# A nanobody against a DUF1311 protein from Maribacter algarum

The surface this nanobody covered was mostly helical and rich in acidic side chains, with leucines and a histidine among them. It belonged to a DUF1311 domain-containing protein from Maribacter algarum. Every structure and binding outcome here came from prediction, and none was measured.

Target sequence: MLLVTSIGYAQVDCTGLNEADCEDAKKHEKLLVEDRENDLKEIRKELTKRRSASTWSKINKCNVDAEKLLLQISRLVRGSDGWIDQVDKLYLRYSNCLRKAQPKTTVPGGADEGEKGTAF

Starting nanobody: QVQLVESGGGLVQAGGSLRLSCAASGFNVVYQYNHWYRQAPGKEREWVAAIAGANSRQHYADSVKGRFTISRDNAKNTVYLQMNSLKPEDTAVYYCNVREGPRYRDDERYWGQGTQVTVSA

A model of the two together, with the target as the first chain:
Amino acid sequence: MLLVTSIGYAQVDCTGLNEADCEDAKKHEKLLVEDRENDLKEIRKELTKRRSASTWSKINKCNVDAEKLLLQISRLVRGSDGWIDQVDKLYLRYSNCLRKAQPKTTVPGGADEGEKGTAF
Amino acid sequence: QVQLVESGGGLVQAGGSLRLSCAASGFNVVYQYNHWYRQAPGKEREWVAAIAGANSRQHYADSVKGRFTISRDNAKNTVYLQMNSLKPEDTAVYYCNVREGPRYRDDERYWGQGTQVTVSA
Repeated sequence: MLLVTSIGYAQVDCTGLNEADCEDAKKHEKLLVEDRENDLKEIRKELTKRRSASTWSKINKCNVDAEKLLLQISRLVRGSDGWIDQVDKLYLRYSNCLRKAQPKTTVPGGADEGEKGTAF
Repeated sequence: QVQLVESGGGLVQAGGSLRLSCAASGFNVVYQYNHWYRQAPGKEREWVAAIAGANSRQHYADSVKGRFTISRDNAKNTVYLQMNSLKPEDTAVYYCNVREGPRYRDDERYWGQGTQVTVSA
């Protein structure tokens, strides 16, 4: 059953929280989910890139392992703690695998607001 | 034991720059949500910026976009806030905050003691 809401970020239970802490909780929840959705989008994009035969032979195991984790993640409730943990696991394992397979020409990971700053 | 120590605040003239640091010990800042907040006297705490996730995604409040940059040095277990083009309205005590879980919970939040930033006209 897919619940589609345009307000869509998890409803934060603010019982017992003052207004500032409630707003902090809402901000945090939004960031958790949106960032992982963007991480998955970037990983799927990387998995579908066309590659030379030489590159493919170096990164094939990385891609196979990432596809296995994506399947496991697809069975988890989006936004759950388990989903968040497994998306983070996928990102770190895949990015490290790619970096090991293609040293010295890969843009370093860790930046910010767009595709310019991704580890891929 | 978890500790967060902010530093780098001070007095600057409008248009100036400061770099705040949040040094963490007792846990690893990598892959957690690290926030900067600020609070001026008599006002509610205001969220400023966050850096988070395995890929270090950055987020900013509209009031600071283009002027502030959040970053993280994993080797030093430290989060930074580079503040450029400072305005008197940026005057506040700045706090870093970190959460050790995927969800907001009071028992998983850690705060520093804060560092004062004062921007004179």

Residues were numbered sequentially along each chain, without an antibody numbering scheme. Each variant carried one or more swaps in the binder and was compared with the current lead, the best design up to that point, which was initially the starting nanobody.

## The CDR2 and CDR3 loops

According to the structural model, p.Asn55Gly with p.Pro102Gly decreased binding. Binder Asn55 had hydrogen-bonded to target Asp39 and rested against Tyr91, while binder Pro102 had leaned on target Ile84. The variant could not be placed reliably. Glycines remove side chains and loosen loops, and either effect might have mattered.

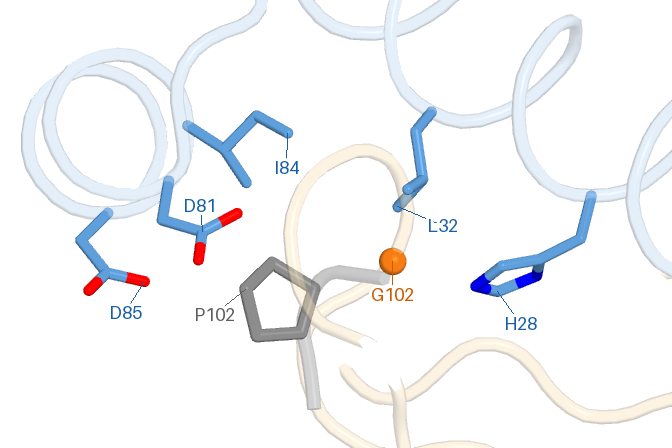
Swap p.Pro102Gly on the lead's pose near target His28, Leu32 and Ile84, with the old side chain gray, the new residue orange and the target blue. Throughout, dashed lines are the polar contacts of just the one model drawn; some don't hold up in repeat predictions, and the text doesn't count them.

When p.Ala54Pro, p.Arg57Gly and p.Gln58Val were applied, predicted binding went down, and no convincing complex emerged. In CDR2, Ala54 had touched target Tyr91 and Leu92, and Gln58 had lacked a lasting contact. Binder Arg57 had lain along target Asp35 and Asn38 and formed a salt bridge with Asp39, which glycine could not replace.

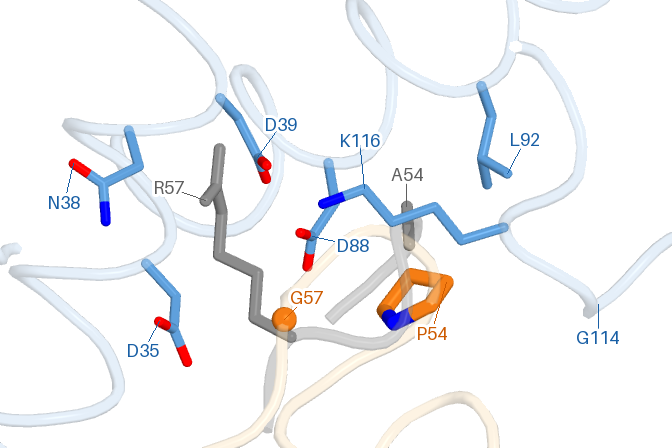
Swaps p.Ala54Pro and p.Arg57Gly near target Asp35, Asn38, Asp39 and Leu92.

Once p.Ala54Phe and p.Arg103Leu were in the sequence, predicted affinity was lower and the pose uncertain. In CDR3, Arg103 had paired with target Glu29 and Asp81 and hydrogen-bonded to the Gly79 backbone. A leucine side chain can do neither, though crowding by the binder's new phenylalanine was also possible.

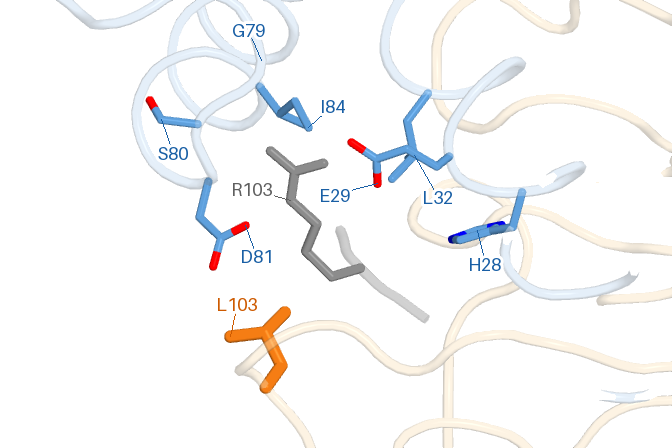
Swap p.Arg103Leu on the lead's pose near target Glu29, Gly79 and Asp81.

With p.Arg57Asn alone, modelled binding weakened, and the binder found no dependable position. Asparagine can still form hydrogen bonds, but it is short and neutral. This single swap suggested that arginine's reach, charge or both mattered beside target Asp35 and Asp39.

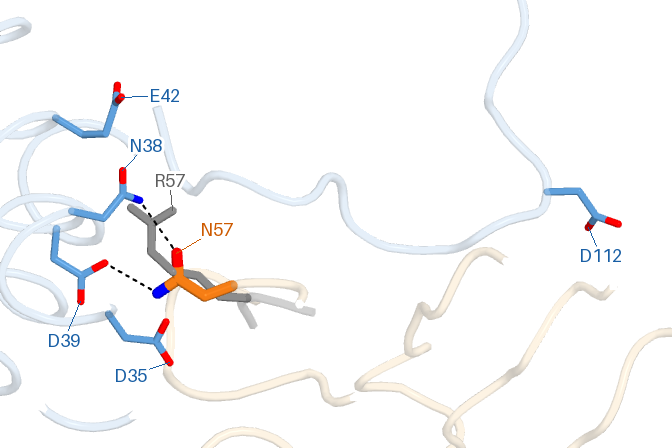
Swap p.Arg57Asn near target Asp35, Asn38, Asp39 and Glu42.

For the variant carrying p.Asn55Gly and p.Tyr104Arg, computed binding was on par with the current lead, which was retained. Binder Tyr104 had covered target Leu17, Asp24, Ala25 and His28, whereas the arginine held no stable contact. Gly55 only grazed the target, the pose shifted, and binder Asp106 no longer sat near the like charge of target Asp21. That relief may have offset the losses. The result also cast suspicion on p.Pro102Gly in the first variant, without isolating it.

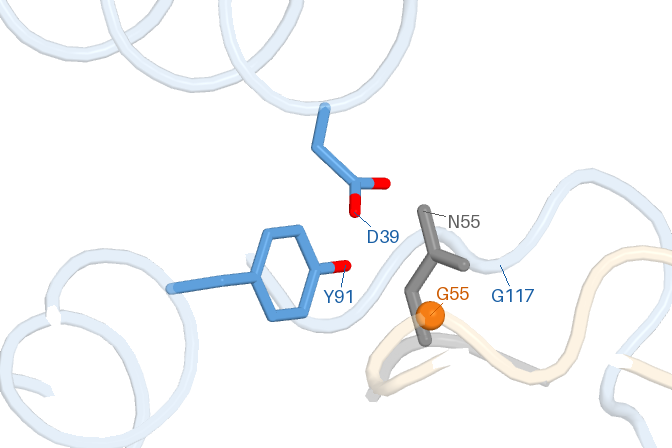
Swap p.Asn55Gly near target Asp39, Tyr91 and Gly117.

## Around the target's Leu31 and His28

When p.Ala50Ile was made, binding was expected to be poorer. Binder Ala50, in CDR2, had only brushed target Leu31, and the isoleucine variant yielded no trustworthy pose. A larger hydrophobic group might seem a natural partner for leucine, but there was probably too little room for it.

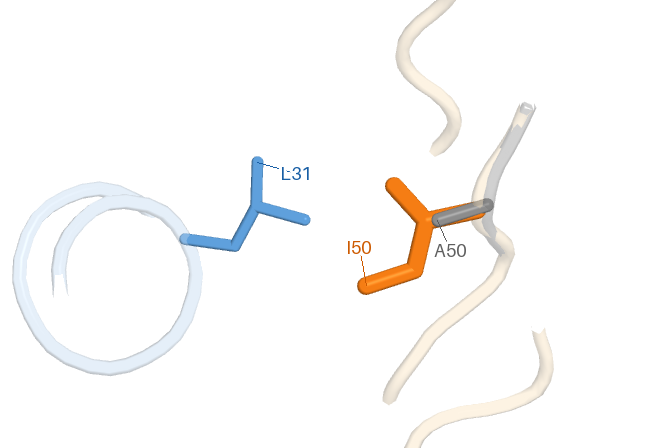
Swap p.Ala50Ile on the lead's pose beside target Leu31.

In the model, p.Tyr33Ser with p.His59Tyr reduced binding and left the complex poorly defined. In CDR1, Tyr33 had nestled against target His28, Leu31 and Leu32 while hydrogen-bonding to Asp35 and Arg36. In CDR2, His59 had also engaged target Leu31 and Asp35. Serine keeps a hydroxyl but loses the ring that positions it, and tyrosine may have been too long to replace histidine.

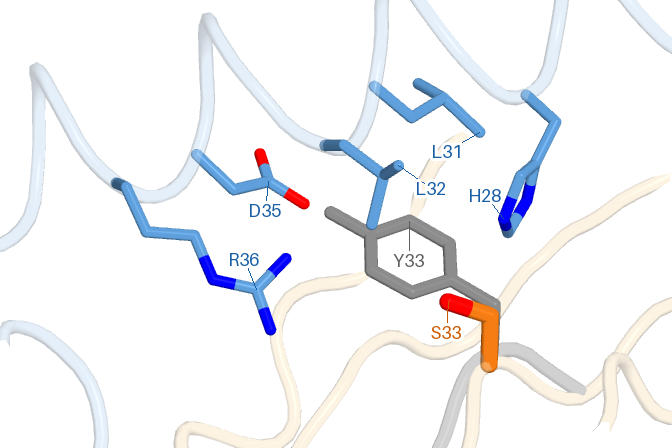
Swap p.Tyr33Ser on the lead's pose near target His28, Leu31, Leu32, Asp35 and Arg36.

Applying p.Asn55Tyr, p.Pro102Leu and p.Arg103Met sent predicted binding down, with no clear docking arrangement. Methionine is long and flexible like arginine, but has no charge to offer target Glu29 and Asp81. The other swaps added bulk where the binder had met target Tyr91 and Ile84, so the cause remained open.

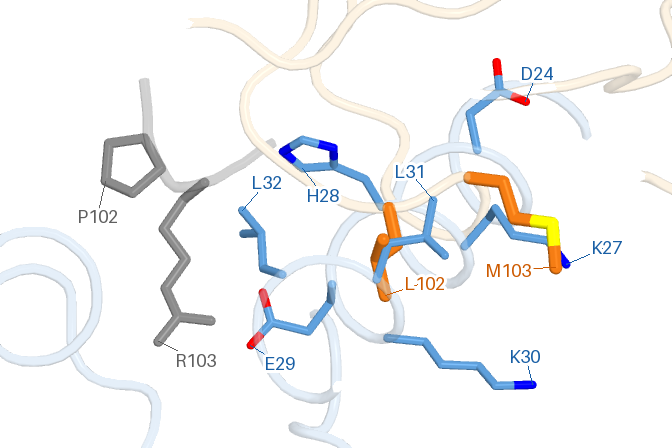
Swaps p.Arg103Met and p.Pro102Leu on the lead's pose near target His28, Glu29 and Leu32.

With p.Ser56Arg, p.His59Leu and p.Tyr104Trp in place, computed affinity was lower and the binder's placement doubtful. Ser56, in CDR2, had made no persistent contact. Leucine could not preserve the hydrogen bond from binder His59 to target Asp35, and tryptophan may have crowded the patch around target Asp24 and His28.

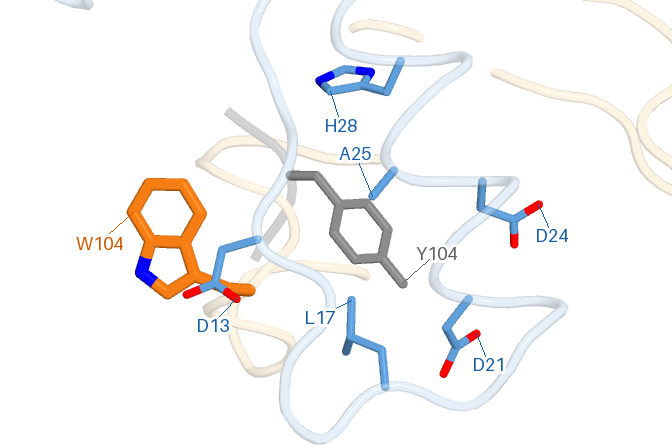
Swap p.Tyr104Trp on the lead's pose near target Leu17, Asp24, Ala25 and His28.

With p.Gly53Asn and p.Tyr104Ser, predicted binding improved, and this variant became the current lead. Binder Gly53, in CDR2, had skimmed target Arg36, but neither new residue touched the target consistently. The pose shifted so that binder Tyr33 packed against target Asp35, while binder Ala54 left target Tyr91 and Leu92. The contacts did not readily explain the gain, although the binder may simply have seated itself better.

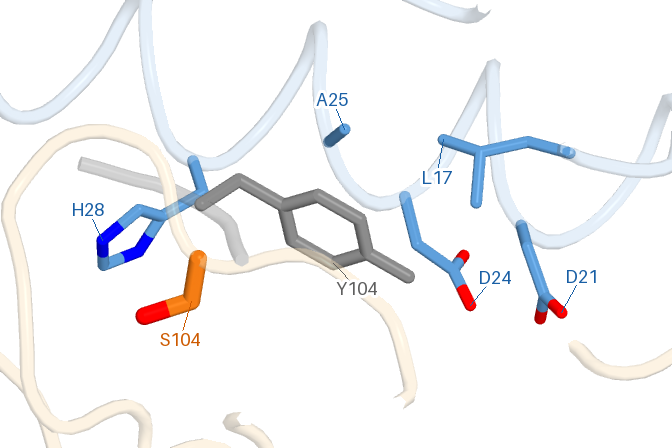
Swap p.Tyr104Ser near target Leu17, Asp21, Asp24, Ala25 and His28.

## The acidic patches around Asp39 and Asp85

The variant combining p.Gln32Arg, p.Arg57Gly and p.Gly101Thr was predicted to bind far more weakly than the current lead, and it settled into no credible pose. Binder Arg57 by now bridged target Asp39 and Glu42, and glycine removed that charge. Binder Gln32 had lain lightly against target Arg36, where an arginine risked repulsion. Binder Gly101 had just reached target His28, perhaps leaving little space for threonine.

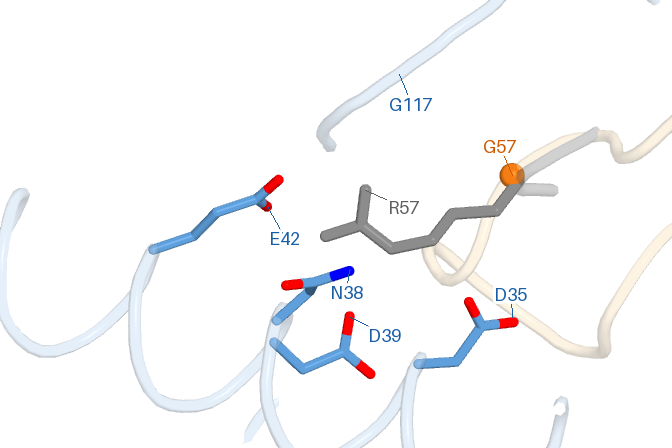
Swap p.Arg57Gly on the lead's pose near target Asp35, Asp39 and Glu42.

When p.Ala52Arg was made, binding was expected to be better, and the swap was carried forward. The alanine in CDR2 had scarcely reached target Asp35. Arginine lay against that residue and formed salt bridges with target Asp39 and Asp88, apparently outweighing the nearby positive charge of target Arg36. Binder Gln32 also gained a hydrogen bond to Arg36, while binder Asn55 gave up its bond to target Asp39 and met Gly117.

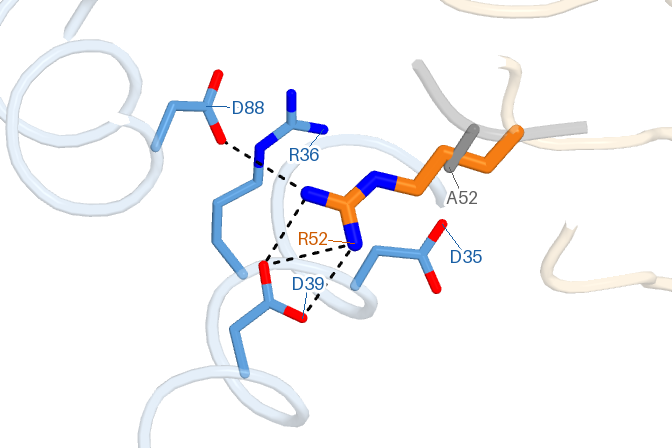
Swap p.Ala52Arg near target Asp35, Arg36, Asp39 and Asp88.

According to the model, p.Tyr31Phe, p.Arg99Tyr and p.Pro102Arg together increased binding, and all three entered the current lead. Binder position 31 had no firm contact before or after. Binder Tyr99 kept the old arginine's packing on target His28, lost that on Ala25, and hydrogen-bonded to the Asp24 backbone. Binder Arg102 retained proline's contact with target Ile84, added Leu32 and formed a salt bridge with Asp85. Its backbone also bonded to target His28. Both CDR3 swaps plausibly helped, but neither was tested alone.

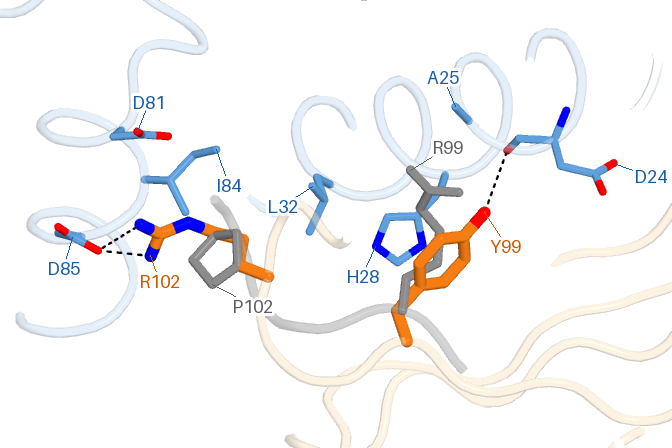
Swaps p.Pro102Arg and p.Arg99Tyr near target Asp24, His28, Leu32, Ile84 and Asp85.

## Across the central helix and the Gly117 loop

When p.Arg57Tyr and p.Arg102Ile were applied, predicted binding fell sharply. Binder Tyr57 still lay on the helix and hydrogen-bonded to target Glu42, but the arginine's salt bridges to Asp35, Asp39 and Glu42 were gone. Binder Ile102 made only glancing contact and could not pair with target Asp85. Packing seemed a poor substitute for charge on this surface.

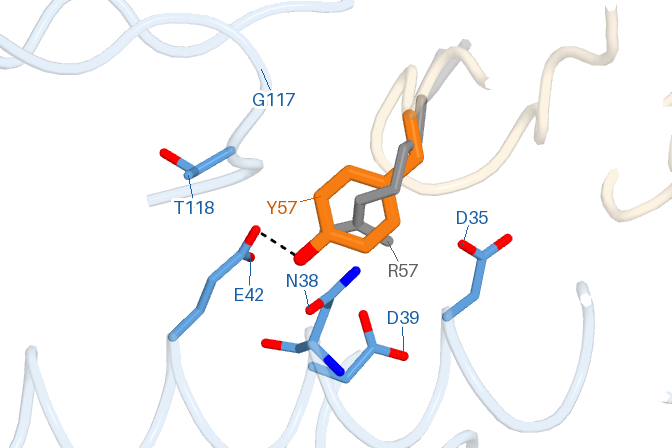
Swap p.Arg57Tyr near target Asp35, Asn38, Asp39, Glu42 and Gly117.

Once p.Asn55Met and p.Tyr99Asn were present, modelled affinity was much lower. Binder Asn55 had hydrogen-bonded to target Tyr91 and the Gly117 backbone, whereas methionine merely rested on Tyr91. Binder Asn99 still touched target His28 but lost the bond to the Asp24 backbone. The missing hydrogen bonds were a plausible cause, although Gly55 had been tolerated earlier in a different background.

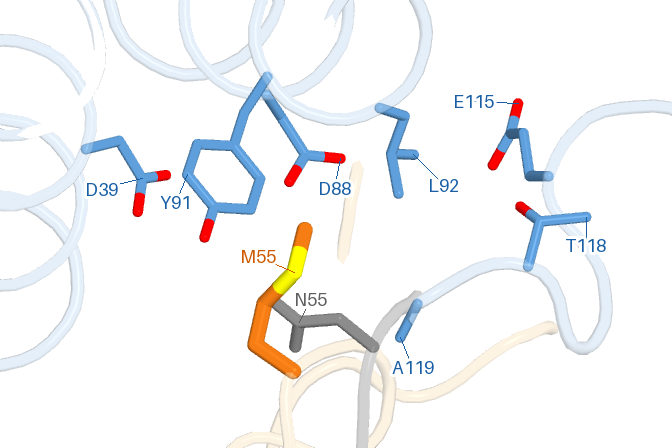
Swap p.Asn55Met near target Asp39, Tyr91 and Thr118.

With p.Tyr33Val, p.Arg57Thr and p.Tyr99His, computed binding weakened greatly, and no reliable complex formed in the model. Valine lacked the ring and hydroxyl that binder Tyr33 had set against the target helix, threonine lacked arginine's charge, and histidine had less reach toward target Asp24. Any of these could have contributed.

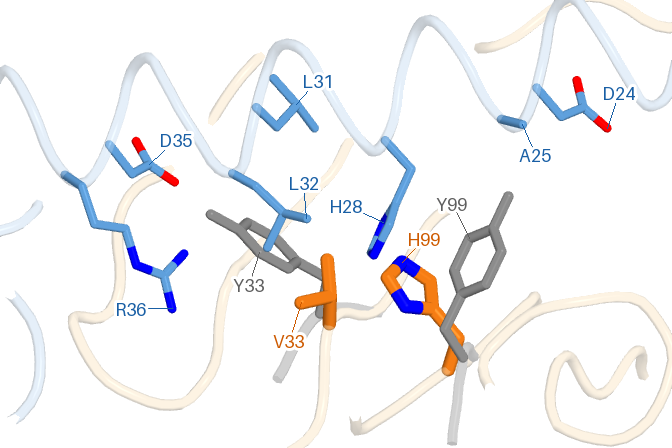
Swaps p.Tyr33Val and p.Tyr99His on the lead's pose near target Asp24, His28, Leu31 and Asp35.

For the variant with p.Arg52Lys, p.Tyr99His and p.Arg102Thr, predicted binding was far weaker than that of the current lead. Binder Lys52 stayed positive and paired with target Asp35 and Asp39, but no longer with Asp88. Binder His99 hardly met target His28, and binder Thr102 lost the salt bridge to target Asp85. With losses at all three sites, lysine itself could not be judged.

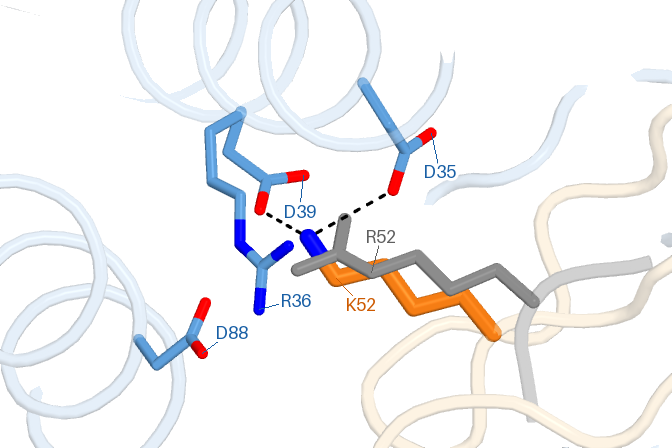
Swap p.Arg52Lys near target Asp35, Arg36, Asp39 and Asp88.

## The interface as a whole

The best design carried p.Tyr31Phe, p.Ala52Arg, p.Gly53Asn, p.Arg99Tyr, p.Pro102Arg and p.Tyr104Ser. It was predicted to bind far better than the starting nanobody, with a confidently modelled interface.

Final nanobody: QVQLVESGGGLVQAGGSLRLSCAASGFNVVFQYNHWYRQAPGKEREWVAAIRNANSRQHYADSVKGRFTISRDNAKNTVYLQMNSLKPEDTAVYYCNVYEGRRSRDDERYWGQGTQVTVSA

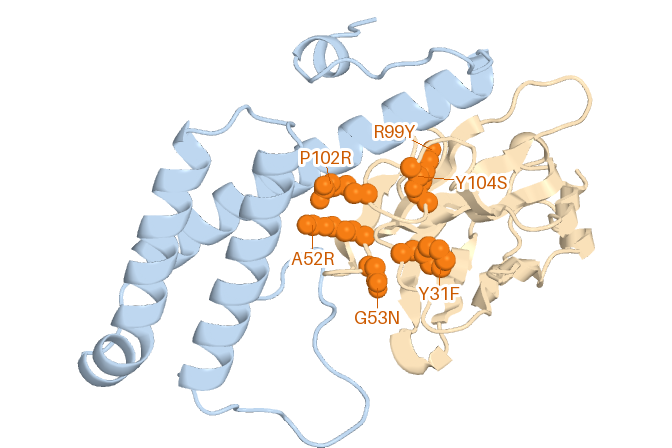
The final complex, with the target pale blue, the binder pale orange and the side chains that differ from the start as orange spheres.

The predictions favored long, positive side chains facing the target's acids. Binder Arg52 and Arg57 served the cluster of Asp35, Asp39, Glu42 and Asp88, and these positions had the support of single swaps. Binder Arg102 met target Asp85, and Arg103 met Glu29 and Asp81. Binder Arg45, in the framework, and Arg109, in CDR3, paired with target Asp21 and Asp24, though neither was varied.

Between the charges, the models favored rings that could both pack and hydrogen-bond: binder Tyr33, His59 and Tyr99 along the target helix from Asp24 to Arg36. Binder Asn55 supplied a small polar link to target Tyr91 and Gly117, and position 104 needed no direct contact. The predictions argued against enlarging binder Ala50 to isoleucine and, mostly from combined swaps, against replacing those rings or exchanging the acid-facing arginines for neutral residues.